Engineer: The target is bacterial alkylmercury lyase: MERADIDLRNATYQRFVELGRAPTAAEVGATIGVGEDGVRAGWRRLHDAHALVLDDAGDIRMANPFAARPTDFRVEAGRRTWYANCAWDAFGIGAALHADSRFETHCPDCQDRIEISVHDGRPDDASPVFHVLVPAARWWSDIGFT

The starting design is an 86-residue minibinder: MSFDVNLQKSKKHRKKAPKDKEENEAYAIYAYIQQAGKEDVEKIFNLSEKTKELIKKFEKEEESLYFNELWITLPIPKFWKEFLGL

How does it sit?

Analyst: Its first strand pairs with the target's backbone around Val129 and His131. One binder helix covers target Trp88, and another reaches target Phe91. All structures and outcomes here are computed, with no experimental confirmation.

Engineer: Binder Leu7 nestles among target Phe103, Ile114 and Phe130, and binder Tyr32 hydrogen-bonds to target Trp88. Is a candidate with Leu7Val and Tyr32His stronger or weaker than the start?

Analyst: Neither; it is predicted to be about on par, so the start remains the incumbent. Valine touches only target Ile114, and histidine loses the hydrogen bond. Binder Gln35 gains one to Trp88, perhaps compensating.

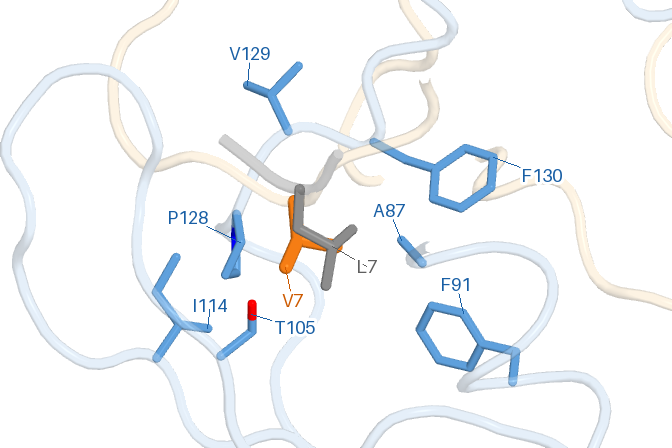
Leu7Val near target Ile114 and Phe130, with the old side chain gray, the new one orange and target residues blue. These views use one predicted model apiece and draw its polar contacts as dashes; the text counts only contacts that most of the models share.

Engineer: Binder Asn68 and Ile76 touch target Phe130, the latter also Trp88 and Phe91. Do Asn68Ile and Ile76Asn improve, impair or maintain binding?

Analyst: They likely maintain it. Binder Ile68 adds target Trp88 and Val132, while binder Asn76 has no stable contact, so hydrophobic gain and loss may cancel. Neither is kept.

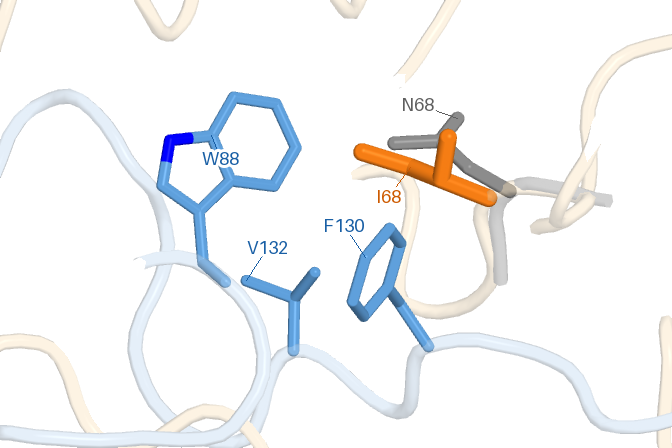
Asn68Ile beside target Trp88, Phe130 and Val132.

Engineer: Binder Lys9 forms a salt bridge with target Asp112, and binder Phe67 lies against target Phe130 and His131. Could Lys9Glu with Phe67Ile weaken the interaction?

Analyst: Yes, it likely weakens it greatly. No reliable pose emerges, though repulsion between the glutamate and Asp112 is one plausible cause.

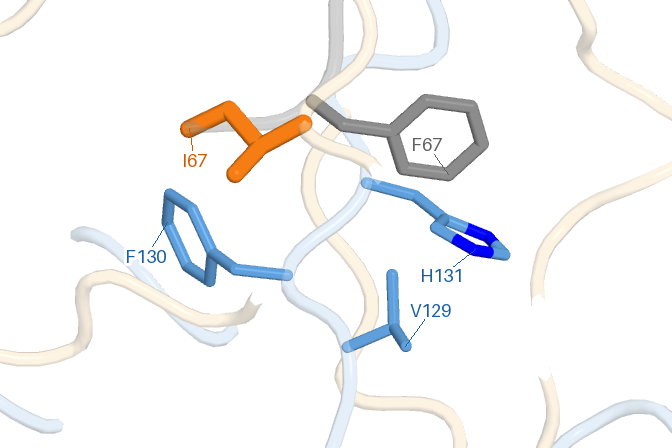
Phe67Ile near target Phe130 and His131.

Engineer: Binder Ser10 grazes target Asp109 and Val129. Before I order Ser10Met with Lys9Tyr, again replacing the bridging lysine, do they hurt binding?

Analyst: Yes, predicted binding suffers badly, and the binder cannot be placed with confidence. Both candidates lacking Lys9 fare poorly, suggesting its charge matters, though neither isolates it.

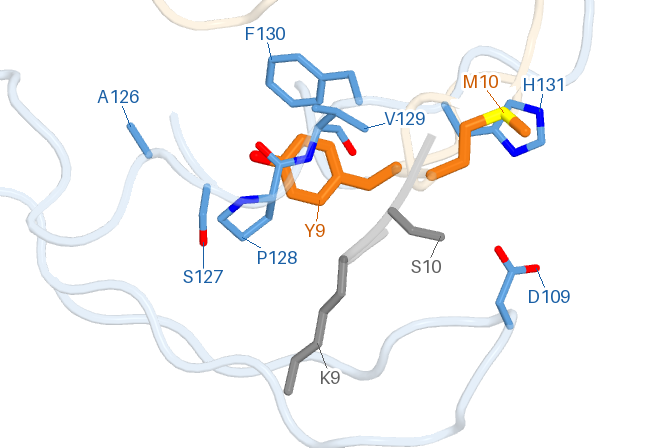
Lys9Tyr and Ser10Met overlaid on the earlier pose, near target Asp109 and Val129.

Engineer: Binder Leu84 touches target Tyr13. Is Leu84Tyr, with Ser10Glu at that lightly engaged serine, stronger or weaker?

Analyst: Stronger, by prediction, and this becomes the incumbent. Binder Tyr84 spans target Arg9 and Tyr13, while binder Glu10 has no steady partner. The broad ring may explain the gain, but the changes come together.

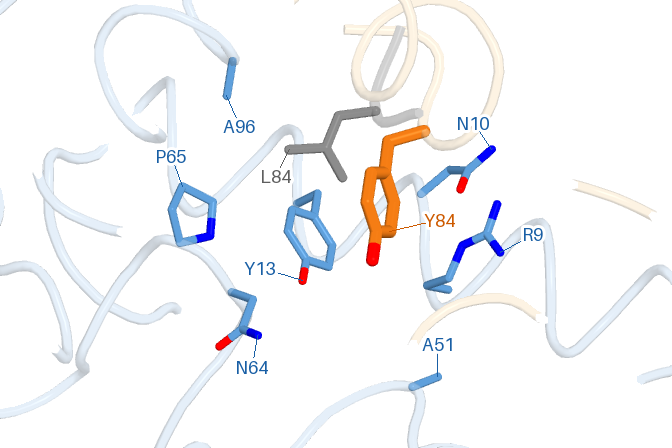
Leu84Tyr beside target Arg9 and Tyr13.

Engineer: Binder Val5 sits among target Trp88, Phe130 and Val132. Estimate the effect of Val5Lys with Tyr84Thr, which removes that new ring.

Analyst: They likely impair binding severely, leaving no trustworthy pose. Burying a charge in a hydrophobic site is probably costly, and losing the ring may add to that.

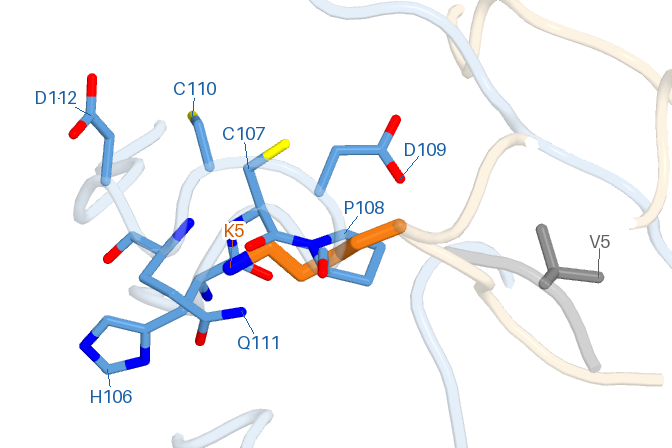
Val5Lys overlaid on the earlier pose, with target Pro108 and Asp109.

Engineer: Binder Met1 touches target Val53, Trp140 and Ile143, and binder Phe83 leans on target Arg9. Could Met1Phe with Phe83Gln weaken the interaction?

Analyst: Yes, it likely does. Binder Phe1 meets target His50 and Ile143 instead, and binder Gln83 keeps only a backbone hydrogen bond to Arg9. Altered packing at either end could be responsible.

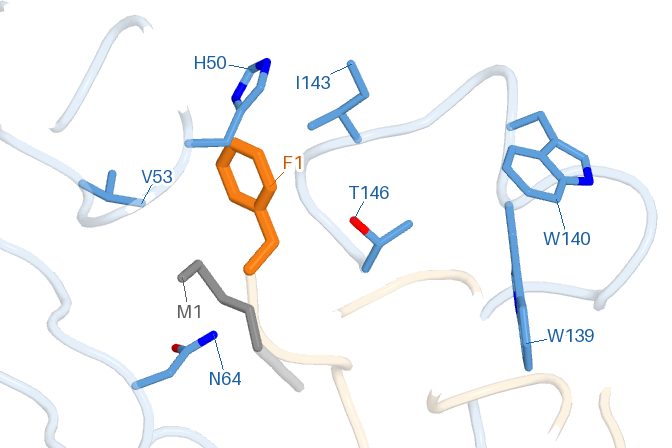
Met1Phe among target His50, Trp140 and Ile143.

Engineer: Binder Leu7 still occupies its hydrophobic pocket, while binder Thr73 has no lasting contact. Before I order Leu7Ser with Thr73Lys, do they hurt?

Analyst: Yes, computed binding drops sharply, with no dependable pose. Serine may be too small and polar for a pocket that tolerates valine.

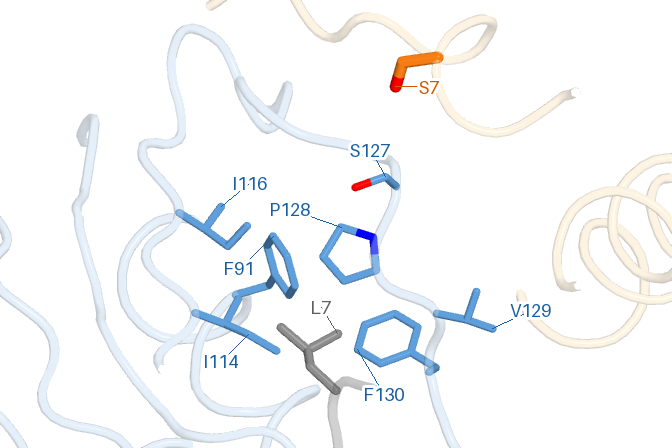
Leu7Ser overlaid on the earlier pose, near target Ile114 and Phe130.

Engineer: Take Leu7Phe in that pocket, with Tyr84Leu at the ring against target Arg9 and Tyr13. Stronger or weaker?

Analyst: Weaker, as modelled, although phenylalanine reaches further, to target Phe73 and Phe91. Leucine keeps both partners, but binder Gly85 loses its hydrogen bond to target Gln14. Pocket crowding or a looser tail could explain it.

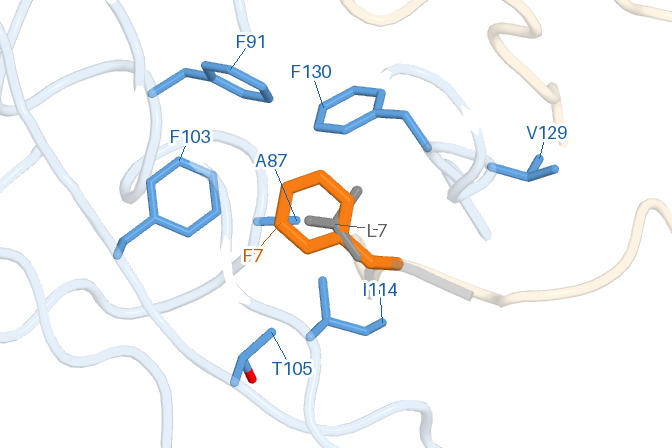
Leu7Phe among target Phe91, Phe103 and Phe130.

Engineer: Binder Leu65 brushes target Val132, and binder Pro77 rests on target Ala95. Do Leu65Trp and Pro77Gln improve, impair or maintain binding?

Analyst: They likely impair it. Tryptophan gains a backbone hydrogen bond with Val132 and glutamine adds target His98, while binder Tyr84 loses target Arg9. The contacts offer no clear explanation.

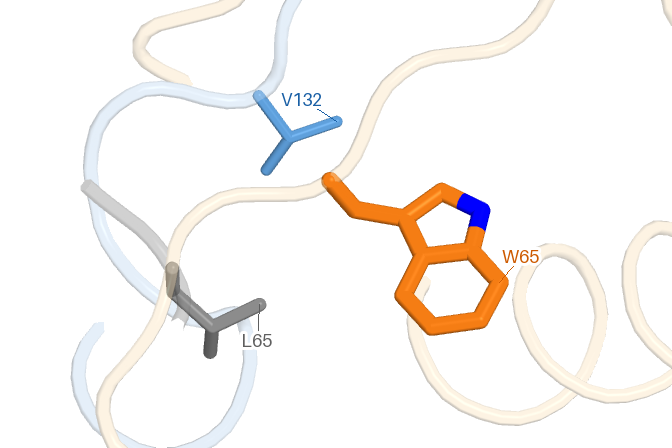
Leu65Trp beside target Val132, with the old binder overlaid on the new pose.

Engineer: Binder Tyr66 has no consistent partner, and binder Leu86 touches target Tyr13. Could Tyr66Gln with Leu86Phe weaken the interaction?

Analyst: Yes, weakening is expected. The new ring adds target Phe66 and Ala96, but binder Tyr27 and Tyr30 lose interactions with target Ala136 and Ala137, which may outweigh that.

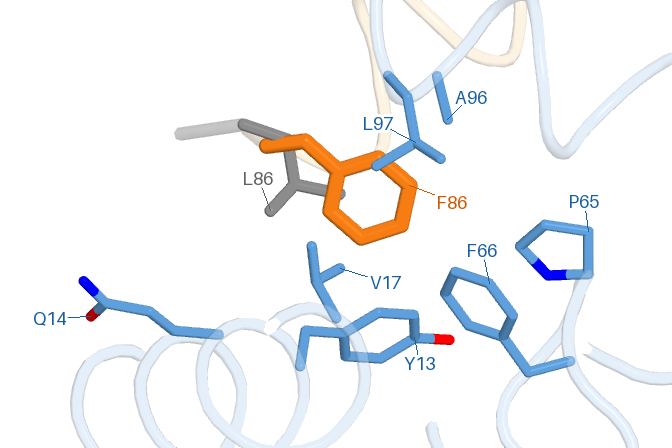
Leu86Phe near target Tyr13, Phe66 and Ala96.

Engineer: Binder Tyr30 hydrogen-bonds to target Ala137's backbone, and binder Met1 lies against target Trp140. Before I order Met1Ile with Tyr30Trp, do they hurt?

Analyst: No, they are predicted to be essentially neutral, and the incumbent stays. Isoleucine only skims target Asn64, and tryptophan touches Ala137 without the bond, so those original interactions seem dispensable.

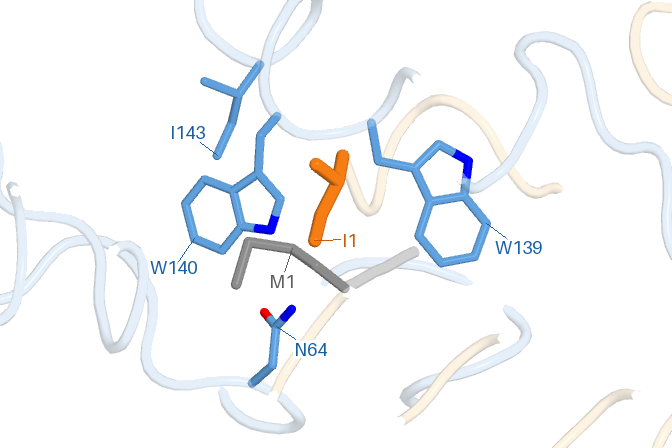
Met1Ile near target Asn64 and Trp140, with the old binder overlaid on the new pose.

Engineer: Binder Gln8 touches target Pro108 and hydrogen-bonds to target His131 and Val129. Is Gln8Asn, with Pro77Glu beside target Ala95, stronger or weaker?

Analyst: Much weaker, by prediction, with no credible pose. Asparagine may fall short of His131, though replacing the proline could also matter.

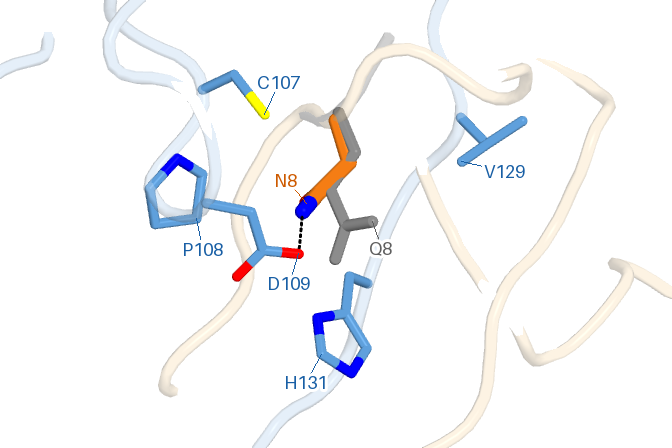
Gln8Asn near target Pro108, Val129 and His131.

Engineer: Binder Pro75 sits against target Phe91 and Gly92. Estimate the effect of Gln8Asn paired with Pro75Leu.

Analyst: It likely impairs binding. The binder shifts, leaving asparagine just grazing target Ser127 and leucine without a stable contact. The first strand's pairing appears to slip.

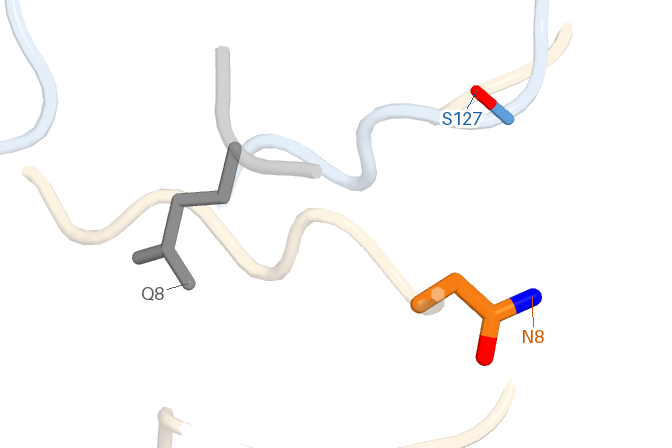
Gln8Asn near target Ser127, with the old binder overlaid on the new pose.

Engineer: Could Gln8Asn with Tyr84Leu, replacing the ring on target Arg9 and Tyr13, weaken the interaction?

Analyst: Yes, a large loss is predicted. Asparagine bonds to target Asp109 instead of His131, and leucine keeps only Tyr13. Every Gln8Asn candidate loses ground, suggesting glutamine's reach matters, although it never changes alone.

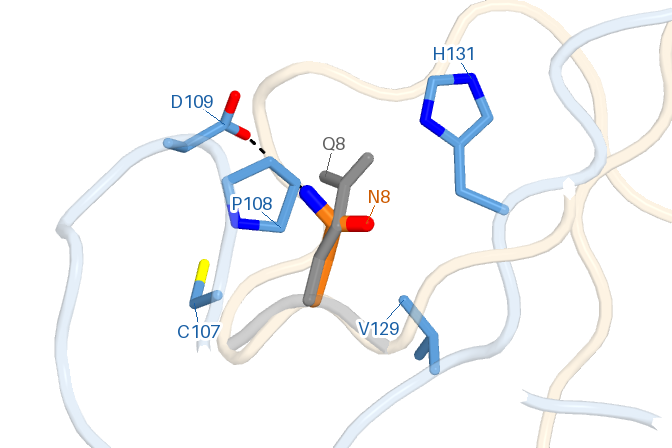
Gln8Asn beside target Asp109 and His131.

Engineer: Binder Ala31 touches target Trp88 and Trp139, while binder Glu69 hardly reaches target Phe130. Before I order Ala31Met with Glu69Met, do they hurt?

Analyst: No, they are predicted to help greatly, and both join the incumbent. Binder Met31 adds target Phe130, and binder Met69 meets target Phe91, Pro123, Ala126 and Pro128. Flexible nonpolar chains probably fill unused hydrophobic space, though their separate shares are unknown.

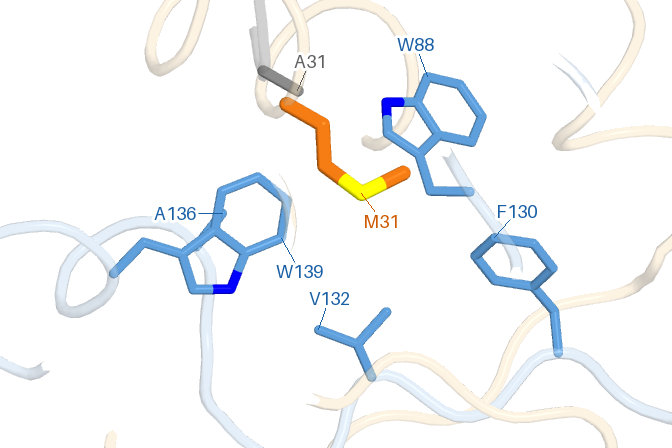
Ala31Met among target Trp88, Phe130 and Trp139.

Engineer: Which design is best overall?

Analyst: The one carrying Ser10Glu, Ala31Met, Glu69Met and Leu84Tyr, which has a confidently modelled interface and far better predicted binding than the start: MSFDVNLQKEKKHRKKAPKDKEENEAYAIYMYIQQAGKEDVEKIFNLSEKTKELIKKFEKEEESLYFNMLWITLPIPKFWKEFYGL

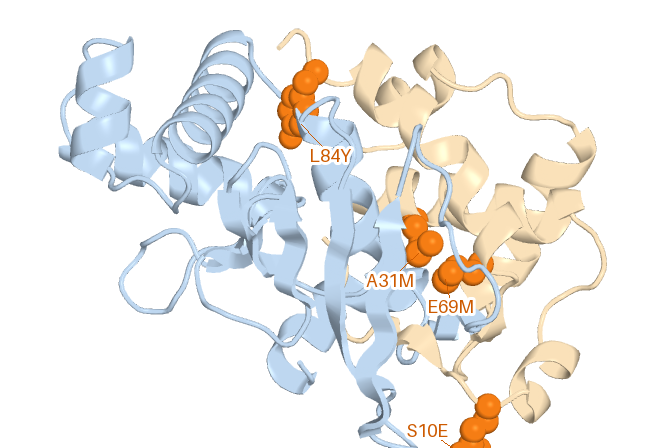
The final complex, with the target pale blue, the binder pale orange and side chains that differ from the start as orange spheres.

Engineer: So what does this target want?

Analyst: The predictions favor a paired binder strand with valine at position 5, a medium aliphatic residue at 7, glutamine at 8 reaching target His131, and lysine at 9 facing target Asp112. They also favor methionines at binder positions 31 and 69 over the target's Trp88, Phe91 and Phe130 surface, and tyrosine at 84 against target Arg9 and Tyr13. They disfavor charged or polar residues at binder positions 5 and 7, a shorter side chain at 8, and losing the positive charge at 9. Extra aromatic bulk is no guarantee of gain. Each preference is inferred from paired changes.